Designing a minibinder against bacterial ribosomal protein uS8

The target is the bacterial small ribosomal subunit protein uS8.

Target sequence: MANHDPISDMLTRIRNASEKRHESTKVPASRMSRSIAKVLQQEGFIAEISEQGEGVRTELVLGLKYSGKHRQPTIRSMQRVSKPGLRIYKNTRGLPKVLGGLGVAIISTSKGVMSDRDARKQGVGGEVLCYVY

Starting binder sequence: GYSAADLNRFGERLMEIVERKERISEDEAEDELEAVLKEFGFKLPRPALDFLFQLLRRAAHFVAYLDASAEERAELKNAMVDYVVEQQERQNQ

Computed backbone of the complex, before any changes:
């Protein structure tokens, strides 16, 4: 039986658009999608974040980034970690380090959604939402 | 394999590119990366090279925009070097 997972849907849209070299992609706007997008932007994985539409139909428009001679997507991998059927929580000491720190784990904490690096700096743990690299 | 001293020198050469990445073109940065790999005898397939450049871009982001500490810079260096060694060993199998 399939579980609804808006975070997984967001990650899939971003990954697919990046693989197709689209300039941007759209995801439904929510407190969670805005928070995840902001972390991705702060970490340098996406460019601009803008919003369009009204009310419940508001969408985030996420600018995608490419680099190098072959215009490879800046985002190589996005992996959903915590899922509706199996949530993954870590304390500060247990927070994952992705690719020796070159990737990012996006953590939902009591102080907000942030990178693993920021969570360590603030001494908080939380739910591990996804890995990005 | 490579000695620890050789790998440290290689890592420092990568970090020299990282420190300049935002001041040079993407093509120049990639050319410099390829030259350093060649200098140290690393021969990676194109997909591994492309991903290494993405890792270098990430390290440069930390240095330029996230106030990476000296300890963090060393960790980023080591992560890139570890990736290159792992990929080279897979090629040699």

All structures and binding outcomes here are computed predictions, and none has been measured.

The first variant puts phenylalanine in place of Leu55, in the binder's third helix, and computed binding goes down. Both side chains lie against the target's Leu102, but with phenylalanine the binder's His61 loses its hydrogen bond to the backbone of target Glu43. The larger, rigid ring may nudge the helix out of position. The starting design remains the running best.

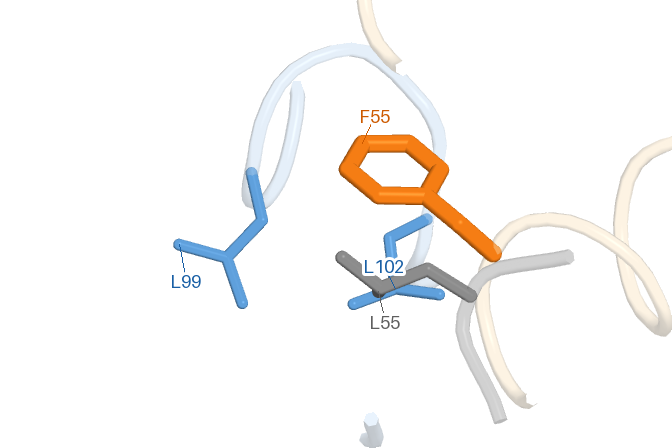
Phenylalanine in place of binder Leu55 near target Leu99 and Leu102, with the old side chain gray, the new one orange and the target's residues blue. In every panel, a dashed line is a polar contact in that particular model; only those that persist from model to model count as bonds in the text.

Threonine in place of Glu72, in the binder's fourth helix, is predicted to impair binding. Glutamate forms a salt bridge with the target's Arg117, whereas the shorter, neutral threonine offers only a hydrogen bond. The backbone of binder Leu66 also lets go of Arg117. A negative charge probably helps hold this arginine against the binder, and Glu72 stays.

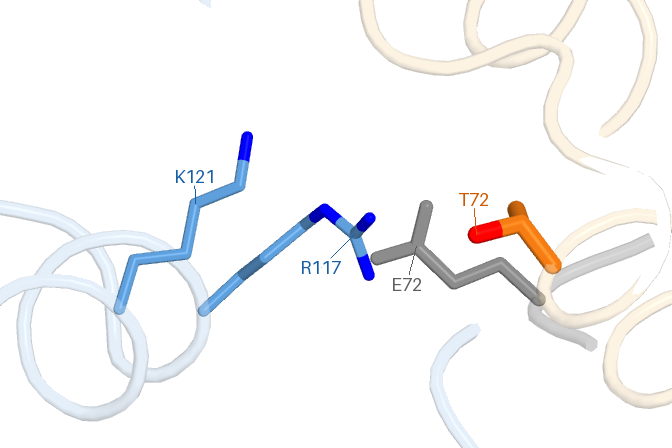
Threonine in place of binder Glu72, with target Arg117 and Lys121.

With asparagine in place of Leu76, also in the fourth helix, the binder is predicted to bind more tightly. Old and new side chains both rest against the target's Leu102, so the contacts do not explain the gain. A small amide may suit this glycine-rich target loop, whose backbone offers polar partners. Asn76 joins the running best.

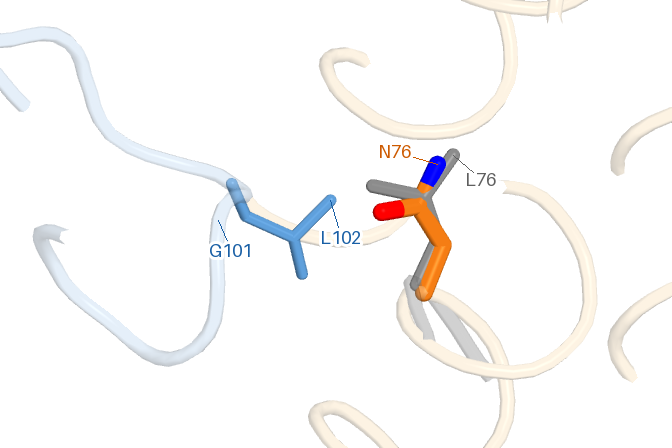
Asparagine in place of binder Leu76, beside target Gly101 and Leu102.

Aspartate in place of Leu66, in the loop after the third helix, together with glutamate in place of Ala70, in the fourth, is predicted to be harmless, leaving binding about level. Position 66 gives up its backbone hydrogen bond to target Arg117, and neither new acid finds a lasting partner. Binder Arg57 and His61 lose hydrogen bonds to target Thr74 and Gln42, while binder Phe62 reaches target Gly101 and Leu102 and binder Tyr65 bonds to target Glu43. These shifts may cancel out. Neither edit is kept.

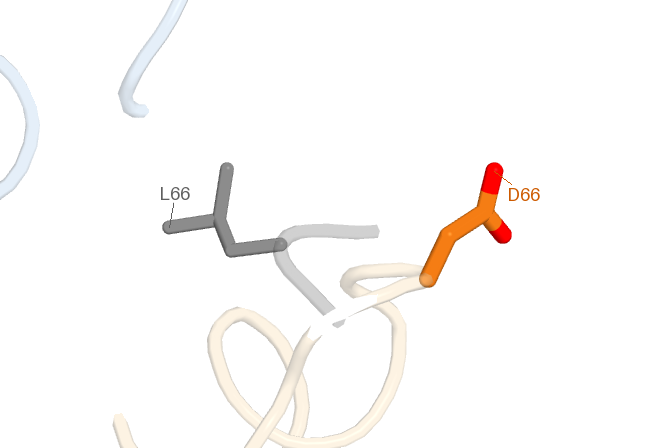
Aspartate in place of binder Leu66, with the old binder laid onto the new pose and no target residue close enough to draw.

A variant with threonine in place of Asp27 and proline in place of Glu34, both in the second helix, underperforms in silico. Asp27 lies against the target's Lys69, which threonine only grazes, and the faint contact of Glu34 with that lysine disappears. Binder Phe53 also leaves target Gly68, though binder Arg46 gains a hydrogen bond to target His70. Less negative charge near the lysine or a helix distorted by proline could be responsible. Both edits are dropped.

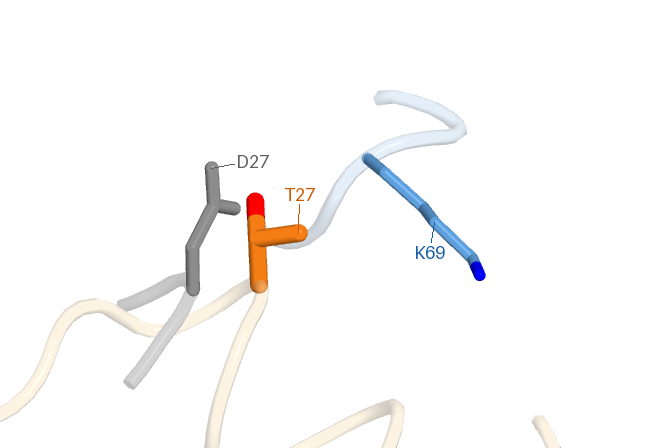
Threonine in place of binder Asp27, next to target Lys69.

Tyrosine in place of Phe51 and asparagine in place of Arg58, both in the third helix, send computed binding sharply down. No reliable complex emerges, so only the old contacts can be read. Phe51 sits against the target's Arg76, Leu99 and Tyr133. Arg58 forms a salt bridge with target Glu43, hydrogen-bonds to the backbones of Glu43 and Leu102, and leans on Phe45 and Leu102. Asparagine has neither that reach nor that charge, which makes it a plausible cause, though the tyrosine may contribute. The running best is unchanged.

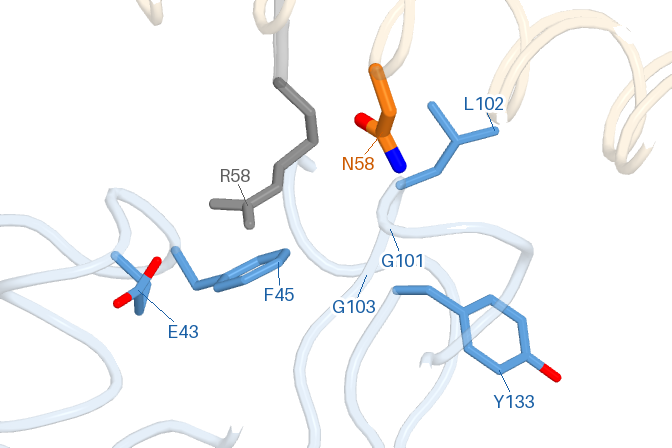
Asparagine in place of binder Arg58, among target Glu43, Phe45, Gly101, Leu102, Gly103 and Tyr133.

The pairing of leucine in place of Asp31, in the second helix, with asparagine in place of Leu55 is predicted to be very harmful, and the binder's placement becomes uncertain. Leucine cannot make the salt bridge that Asp31 forms with target Lys69, and asparagine brings a polar group to a hydrophobic contact with target Leu102. Either change could be costly, and neither is retained.

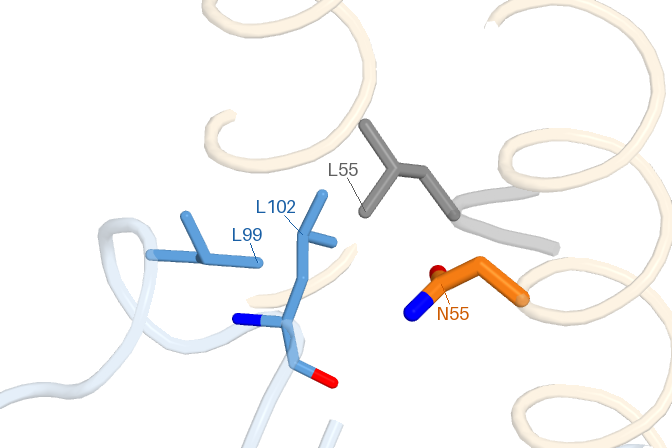
Asparagine in place of binder Leu55, near target Leu99 and Leu102.

With aspartate in place of Glu30, in the second helix, and methionine in place of Leu55, the binder is predicted to bind far more weakly. Again the model cannot settle on a complex. Glu30 lies along target Lys69 and hydrogen-bonds to its backbone, which a shorter acid may fail to reach. Methionine is hydrophobic but more flexible than leucine, and may fit target Leu102 less snugly. The pair is set aside, conservative as both edits look.

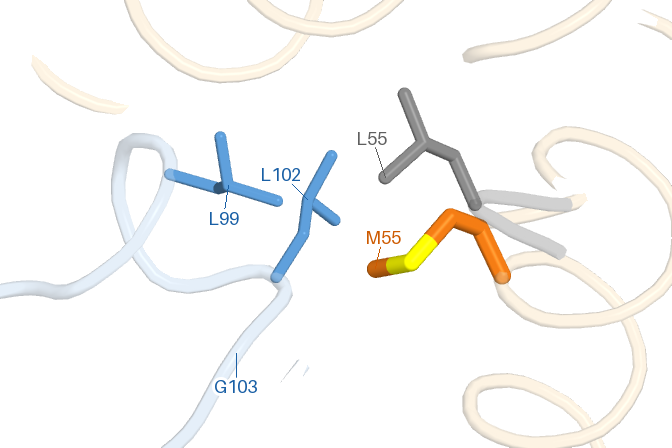
Methionine in place of binder Leu55, with target Leu99, Leu102 and Gly103.

Histidine in place of Glu34 is predicted to impair binding. The glutamate only brushes the target's Lys69, and histidine has no persistent target contact, so direct contacts explain little. Charge acts at a distance, however, and the earlier proline variant also removed this acid, so Glu34 may help attract the lysine. It stays in the running best.

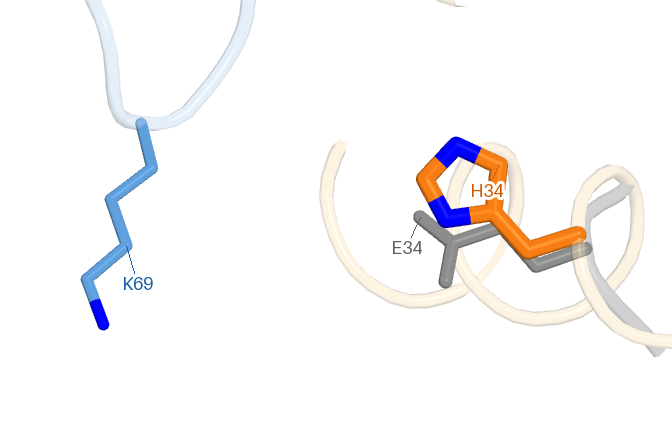
Histidine in place of binder Glu34, near target Lys69.

Computed binding goes down with asparagine in place of Phe51 and isoleucine in place of Arg57, both in the third helix. Asn51 hydrogen-bonds to the target's Arg76 but loses the ring's contacts with Leu99 and Tyr133. Ile57 gives up arginine's hydrogen bond to target Thr74 and keeps only a light touch on target Ser67. Lost aromatic surface is a reasonable suspect, although this variant cannot separate the edits. Neither is carried forward.

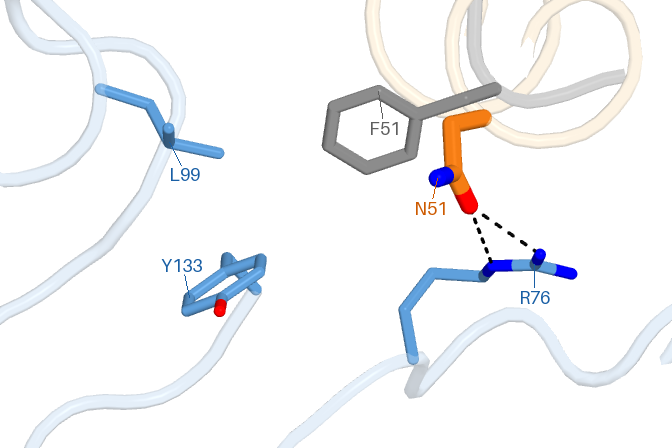
Asparagine in place of binder Phe51, facing target Arg76, Leu99 and Tyr133.

Histidine in place of Phe51, combined with methionine in place of Leu66, underperforms the running best in silico. His51 hydrogen-bonds to target Arg76 and still meets Tyr133, but no longer Leu99. Met66 preserves the backbone bond to target Arg117, while binder His61 loses its bond to the backbone of target Glu43. As with asparagine, a polar bond at position 51 appears not to make up for a nonpolar ring. Phe51 and Leu66 remain.

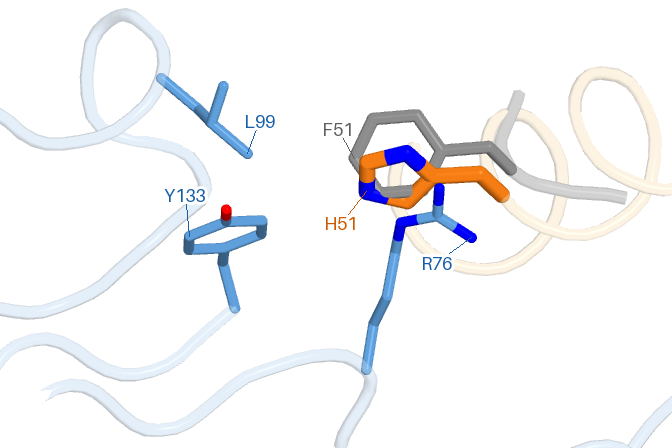
Histidine in place of binder Phe51, facing target Arg76, Leu99 and Tyr133.

Aspartate in place of Ala79, in the fourth helix, is predicted to be severely harmful, and no dependable complex is found. The alanine's methyl group sits against the target's Leu102. Aspartate would probably force a charge into a tight, hydrophobic spot with nothing to compensate it. Ala79 is kept.

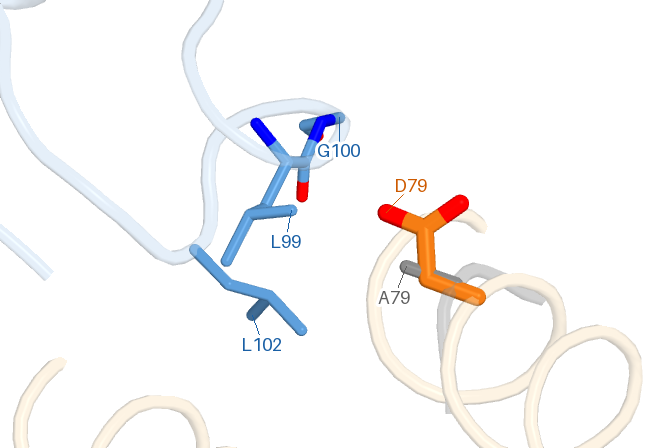
Aspartate in place of binder Ala79, near target Leu99, Gly100 and Leu102.

Arginine in place of Phe62, in the third helix, and glycine in place of Asp67, in the following loop, are together predicted to improve binding. Phe62 lies against target Arg117, whereas Arg62 reaches target Gly101 and hydrogen-bonds to its backbone, despite the like charge of Arg117 nearby. Asp67 only skims Arg117, but Gly67 bonds to it through the backbone, perhaps because glycine frees the loop. Binder Asn76 also gains a bond to the backbone of target Gly100. The new bonds seem to outweigh the lost contacts of binder Phe51 with target Leu99 and binder Ala79 with target Leu102. Both edits enter the running best, with the credit undivided.

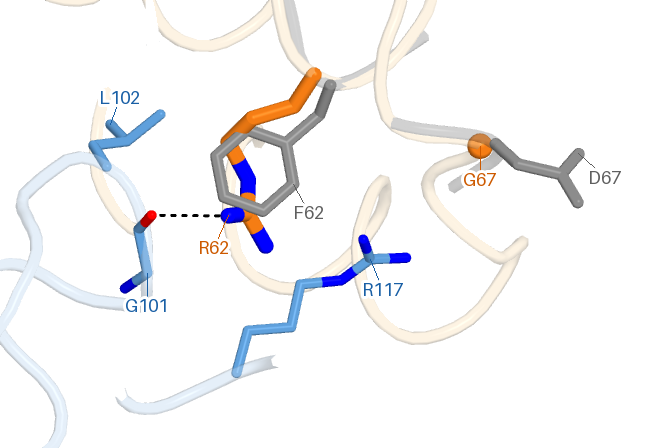
Arginine in place of binder Phe62 and glycine in place of Asp67, with target Gly101, Leu102 and Arg117.

Methionine in place of Leu55 with asparagine in place of His61, both in the third helix, brings a steep fall in computed binding. Met55 still meets target Leu102. His61 hydrogen-bonds to the backbones of target Gln42 and Glu43 and rests on Glu43 and Gly44, and asparagine keeps none of this. Binder Arg62 also shifts from target Gly101 toward Glu43. The lost histidine contacts are the visible damage, but Met55 appeared in an earlier large drop and may share the blame. Both edits are discarded.

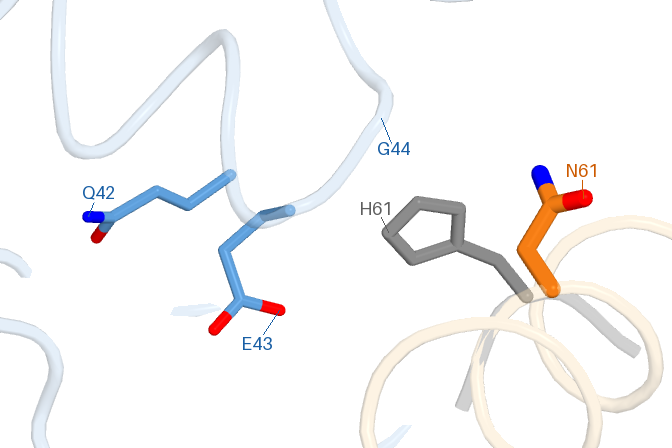
Asparagine in place of binder His61, beside target Gln42, Glu43 and Gly44.

A binder carrying histidine in place of Arg58 and lysine in place of Leu66 is predicted to bind much more weakly. His58 retains the contact with target Phe45 but loses arginine's salt bridge and backbone bonds. Lys66 forms salt bridges with target Glu43 and Asp118, though it sits near the positive Arg117, and binder Arg62 also pairs with Glu43. Charge pairing alone therefore seems unable to replace Arg58's fit among the target's backbone groups, a reading consistent with the Asn58 variant. The running best stands.

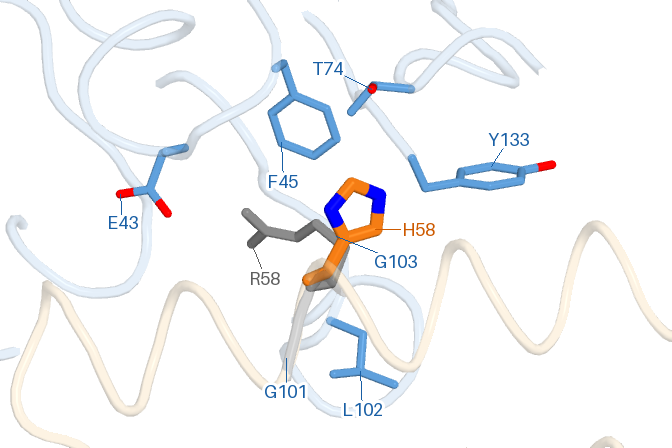
Histidine in place of binder Arg58, among target Glu43, Phe45, Thr74, Gly101, Leu102, Gly103 and Tyr133.

With isoleucine in place of Gln54 and valine in place of Arg57, both in the third helix, the binder outperforms the running best in silico. Gln54 hydrogen-bonds to target Ser67 and the backbones of Gln72 and Pro73, while Ile54 instead nestles against target Gln72 and Thr74. Val57 gives up arginine's bonds to Ser67 and Thr74 but removes a positive charge near target Lys65. Binder Glu26 now hydrogen-bonds to Ser67, and binder Leu66 reaches target Glu43. Closer packing and less repulsion may both help, although the similar Ile57 did not lift its variant when paired with Asn51. Both edits are kept.

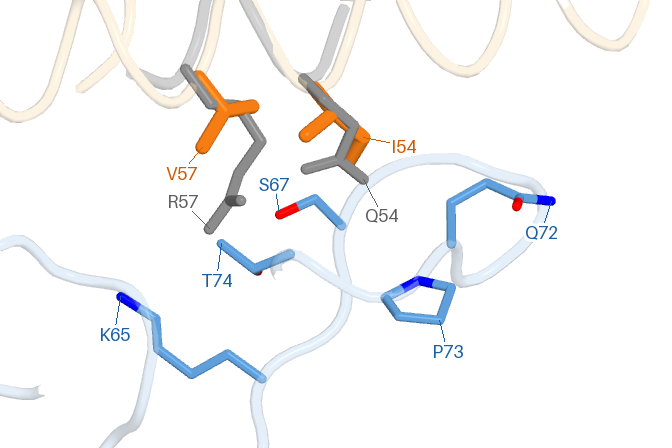
Isoleucine in place of binder Gln54 and valine in place of Arg57, with target Lys65, Ser67, Gln72, Pro73 and Thr74.

This design, with Ile54, Val57, Arg62, Gly67 and Asn76, is the overall best. It has a confidently modelled interface and is predicted to bind far more tightly than the start.

Final binder sequence: GYSAADLNRFGERLMEIVERKERISEDEAEDELEAVLKEFGFKLPRPALDFLFILLVRAAHRVAYLGASAEERAENKNAMVDYVVEQQERQNQ

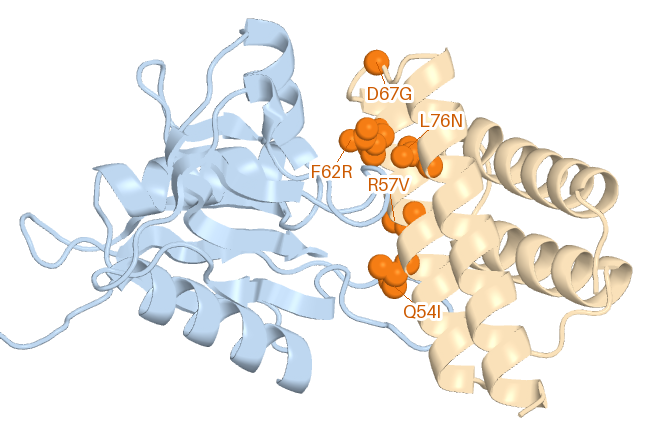
The whole final complex, with the target pale blue, the binder pale orange and the side chains that differ from the start as orange spheres.

The predictions favor a binder whose third helix carries the interface, with arginine at 58 and histidine at 61 engaging the backbone around target Glu43, leucine at 55 against target Leu102, and phenylalanine at 51 against target Arg76 and Tyr133. Apart from Leu55, the evidence for these comes only from paired edits. They also favor binder Asn76 and Arg62 along the target's glycine-rich loop, a flexible Gly67 and an acidic Glu72 at target Arg117, and the branched nonpolar pair Ile54 and Val57 near target Ser67, Gln72 and Thr74. On the second helix, they favor keeping the acids at 27, 30, 31 and 34 around target Lys69. The changes to avoid, as modelled, are a charge at binder position 79, a bulky ring at 55, polar replacements at 51, shorter side chains at 58 or 61, and the loss of negative charge at 34 or 72.